Q: A phenylalanine sits in a loop at the binding site of this target, a type II toxin-antitoxin system mRNA interferase toxin of the RelE/StbE family from the Parcubacteria group.

The target sequence is: MIIRFTSKFRKAYKKMPKMVKIRAKEREKIFRKNPFDARLDTHKLHGKYKEYWAFTVVGQYRIMLAFSGKEFVDFINIGTHDIHK

The starting nanobody is: EVQLVESGGGVVQPGGSLRLSCAASGSIRNALVLAWYRQAPGKQRELVALIAKNGYINSADSVKGRFTISRVNAKDTVYLQMNSLRPEDTALYYCYMRTERRGRRLDYWGQGTLVTVSS

How does the nanobody meet that ring and its surroundings?

A: Every structure and effect here is predicted, and none comes from measurement. Numbering runs sequentially along each chain, with no antibody scheme. The ring is target F36, met by the nanobody's V33 in CDR1 and L50 in CDR2. Elsewhere, CDR2 lies along target F67 and K70 to V73, while CDR3 reaches target T42 and H46.

Q: Call the best design so far the template. What does V33T + I57L do to the starting one?

A: Predicted binding is greatly reduced. V33 rests against target F36, and I57 in CDR2 makes a backbone hydrogen bond with target K70, but this candidate has no reliable placement. A hydroxyl may suit the aromatic surface poorly, though either substitution could be responsible.

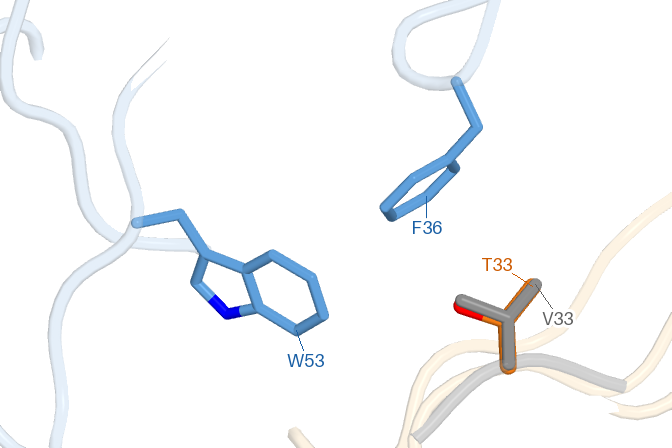
V33T near target F36 and W53, overlaid on the earlier pose, with the old side chain gray, the new one orange and target residues blue. Only one of the repeated predictions is pictured each time, with dashes for its possible hydrogen bonds; some don't hold up in repeat predictions, and the text doesn't count them.

Q: What about V33Y alone?

A: Predicted affinity is much lower. The nanobody no longer settles convincingly on the target. Tyrosine is far bulkier than valine, so the space beside target F36 probably cannot accommodate it.

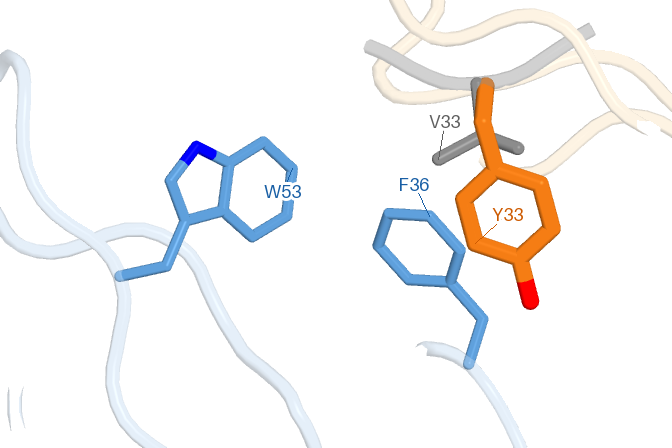
V33Y with target F36 and W53.

Q: How does Y56A + E100L fare?

A: It sharply reduces predicted binding. Y56 in CDR2 nestles among target M1, F67, K70, E71, F72 and V73, while E100 in CDR3 touches and hydrogen-bonds to target H46. Alanine removes the ring, and leucine's side chain cannot make that bond. The resulting pose is uncertain, and the two losses cannot be separated.

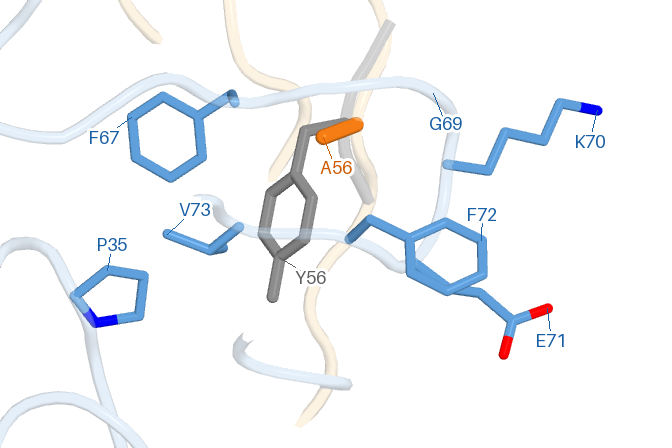
Y56A overlaid on the earlier pose, with target P35, F67 and G69 to V73.

Q: And V33L + A52G?

A: Predicted affinity is far lower, with no dependable pose. Leucine adds bulk beside target F36, while glycine removes a CDR2 methyl group that just grazes target F67 and may also loosen the loop. This pair alone cannot show which matters more.

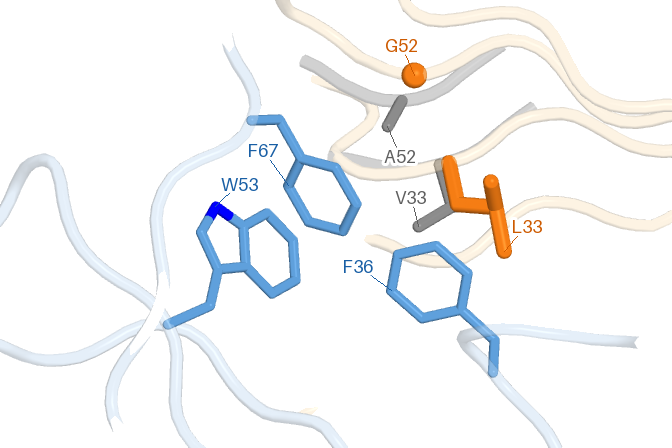
V33L + A52G with target F36, W53 and F67.

Q: What happens with V33L by itself?

A: Predicted binding is reduced, though less severely, which suggests that A52G adds to the damage in the pair. Leucine still touches target F36, as valine does. Taken with the threonine and tyrosine candidates, this points to a preference for a compact, nonpolar side chain.

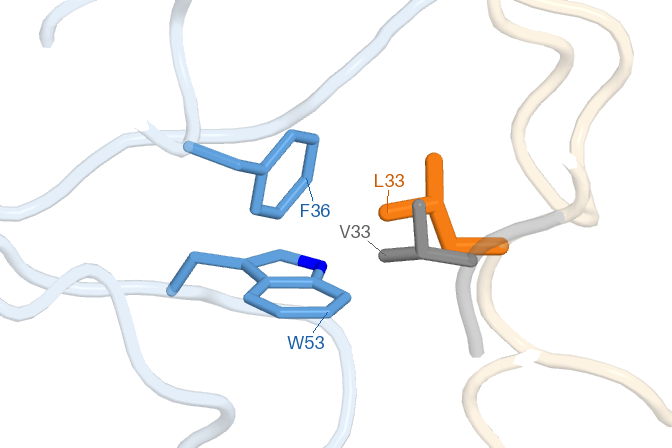
V33L beside target F36 and W53.

Q: Does I57T make a difference?

A: Predicted binding is essentially unchanged, so the starting design remains the template. Both residues hydrogen-bond to target K70, main chain to main chain. That bond needs no particular side chain, which probably explains the tolerance.

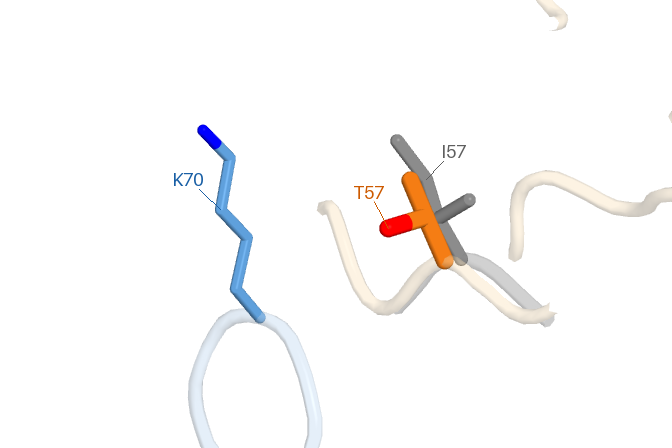
I57T with target K70.

Q: Where does Y56N + R98L lead?

A: To lower predicted affinity. Asparagine replaces the ring lying against target F67 and its neighbours with a small polar group. Leucine replaces a CDR3 arginine that hydrogen-bonds to the backbone of target T42. Either loss could matter, and the new pose is too uncertain to interpret.

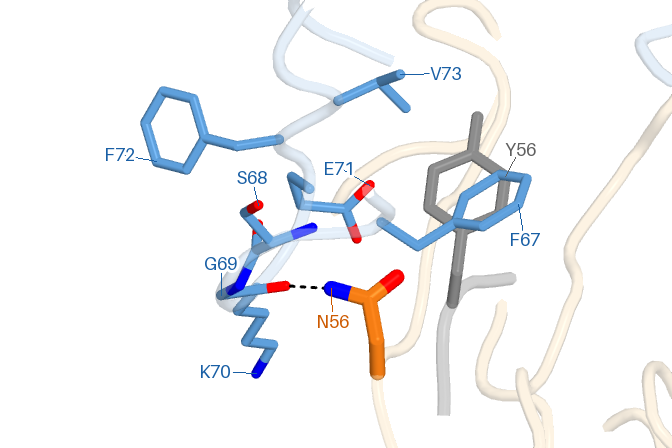
Y56N with target residues F67 through V73.

Q: What does A52L do?

A: Predicted binding is greatly improved, and this candidate becomes the template. Where alanine only brushes target F67, leucine presses against both F36 and F67 of the target. It likely fills a hydrophobic gap between the rings, shielding them from water. The nanobody's Y56 loses contact with target M1, but any cost is outweighed.

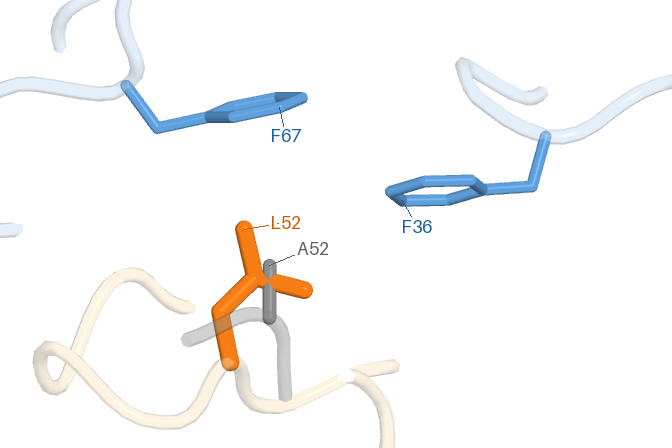
A52L with target F36 and F67.

Q: On that template, how about L50S + L52F?

A: Predicted affinity is much lower, and no clear pose emerges. In the template, L50 covers target P35 and F36, and L52 spans the target's two rings. Serine may leave greasy surface uncovered, and phenylalanine may crowd the gap, but neither effect is isolated.

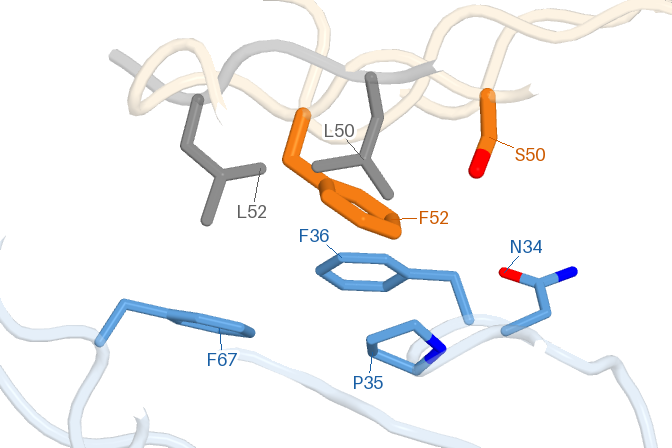
L50S + L52F with target N34, P35, F36 and F67.

Q: What comes of N58F + G103L?

A: Predicted affinity is higher, and both substitutions join the template. N58 in CDR2 scarcely reaches target M1 and P35, whereas phenylalanine lies against target M1, K33, N34 and P35. In CDR3, G103 has no lasting contact, but leucine meets target H46. Meanwhile R98 gains contact with target F36, and L50 loses target P35. Extra buried surface plausibly explains the gain, though neither substitution can claim it alone.

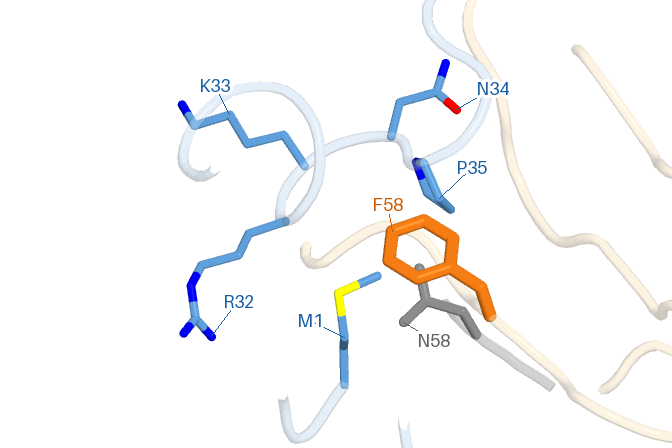
N58F with target M1 and R32 to P35.

Q: And E100Y?

A: It reduces predicted binding. Tyrosine leans on target H46 but gives up glutamate's hydrogen bond to it, and the nanobody's L32 loses contact with target W53. A carboxylate seems to partner this histidine better than a bulky ring does from this position, so E100 stays.

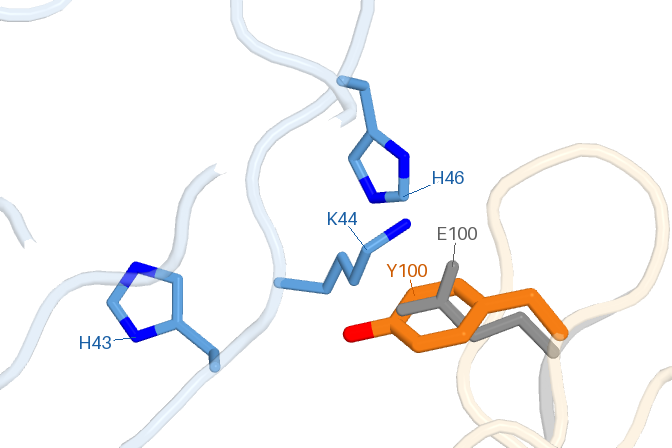
E100Y with target H43, K44 and H46.

Q: How does Y56F compare with the template?

A: Predicted binding is improved, and F56 is carried forward. The ring keeps its contacts with target F67 and K70 to V73, and regains target M1. Only the hydroxyl is removed, so a wholly nonpolar ring probably sits better in this partly hydrophobic patch. That also fits the setbacks with alanine and asparagine, although each comes with a second substitution.

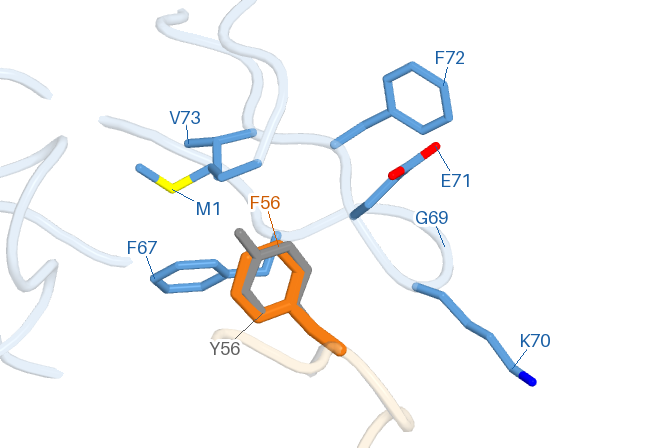
Y56F with target M1, F67 and G69 to V73.

Q: What is the effect of F58W?

A: Predicted affinity is lower. Tryptophan still meets target M1, N34 and P35, but not K33. Framework residue L47 also parts from target N34, while V33 picks up target W53. The larger ring may nudge the nanobody into a poorer overall fit, and the template keeps F58.

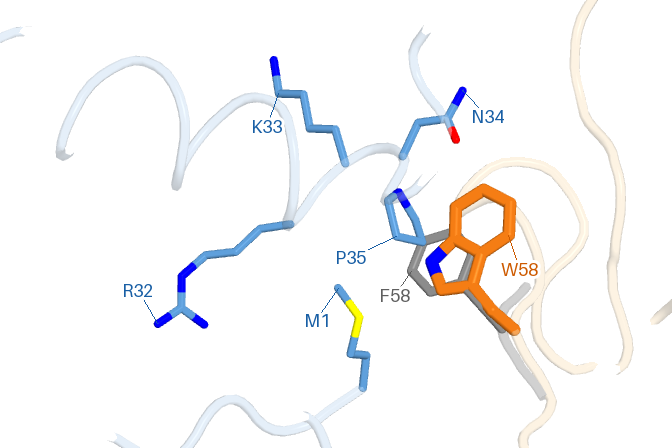
F58W with target M1 and R32 to P35.

Q: What about L50A + F58E?

A: Predicted binding is strongly reduced, leaving no trustworthy pose. Alanine shortens the side chain that reaches target F36, and glutamate puts a charge where a ring covers target M1 and K33 to P35. Both remove hydrophobic surface, a likely cause, but their shares are unknown.

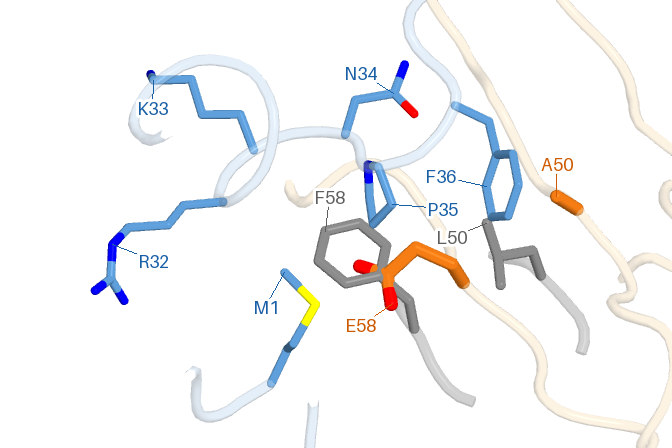
L50A + F58E with target M1 and R32 to F36.

Q: How does L50Y + L52I turn out?

A: Its predicted affinity is far lower. The contacts do not explain this: tyrosine keeps target F36 and adds P35, and isoleucine still touches target F36 and F67. Tyrosine's bulk or isoleucine's branching near the backbone might strain the fit.

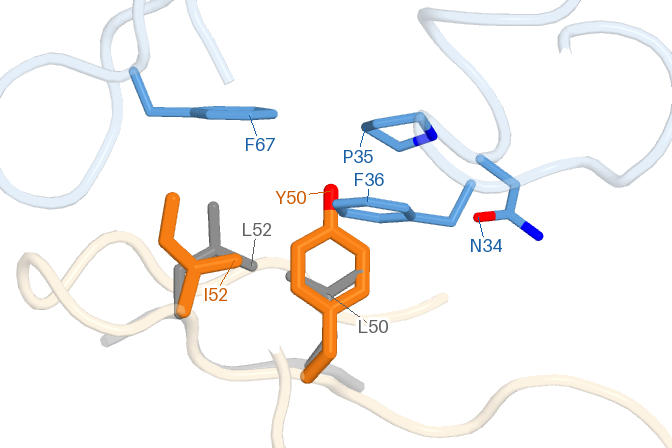
L50Y + L52I with target N34, P35, F36 and F67.

Q: And L32I?

A: Predicted binding is reduced, so the template stands. Either residue at this CDR1 position rests against target K44 and W53, so the contacts offer no reason. Since the two are isomers, shape is the likely difference.

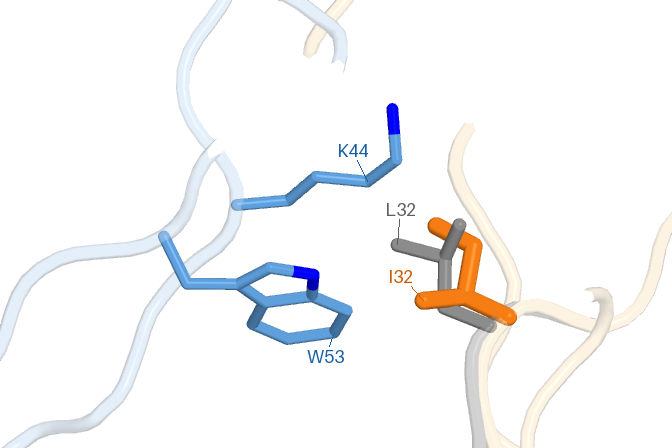
L32I with target K44 and W53.

Q: Which design comes out best overall?

A: The one carrying A52L + Y56F + N58F + G103L. Its predicted binding is greatly improved over the start, and its interface is modelled with confidence.

Its sequence is: EVQLVESGGGVVQPGGSLRLSCAASGSIRNALVLAWYRQAPGKQRELVALILKNGFIFSADSVKGRFTISRVNAKDTVYLQMNSLRPEDTALYYCYMRTERRLRRLDYWGQGTLVTVSS

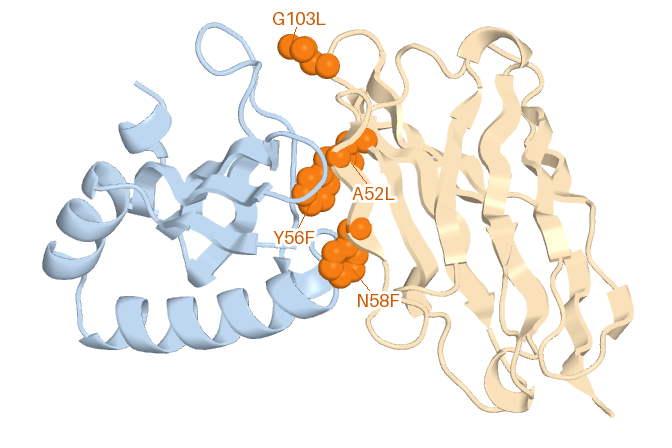
The whole final complex, with the target pale blue, the nanobody pale orange and side chains that differ from the start as orange spheres.

Q: So what does this target want from a binder?

A: The predictions favor closely fitted hydrophobic side chains, chiefly in CDR2. They prefer leucine at 52 across target F36 and F67, phenylalanine at 56 against target M1, F67 and K70 to V73, and phenylalanine at 58 over target M1 and K33 to P35. V33 and L50 help enclose target F36, and L32 meets target K44 and W53. L103 beside target H46 may help, though its effect is never isolated.

Hydrogen bonds surround this core: E100 to target H46, and R98, N54 and I57 to the backbones of target T42, F67 and K70, respectively. Position 57 bonds through its own backbone and tolerates threonine.

The predictions argue against enlarging V33 or F58, swapping L32 for isoleucine, or trading E100's hydrogen bond for bulk. Paired substitutions also caution against small or polar residues at 50, 56 and 58, and against reshaping the leucines at 50 and 52. Added hydrophobic bulk is favored where a side chain hardly reaches the target, and disfavored where one already fits.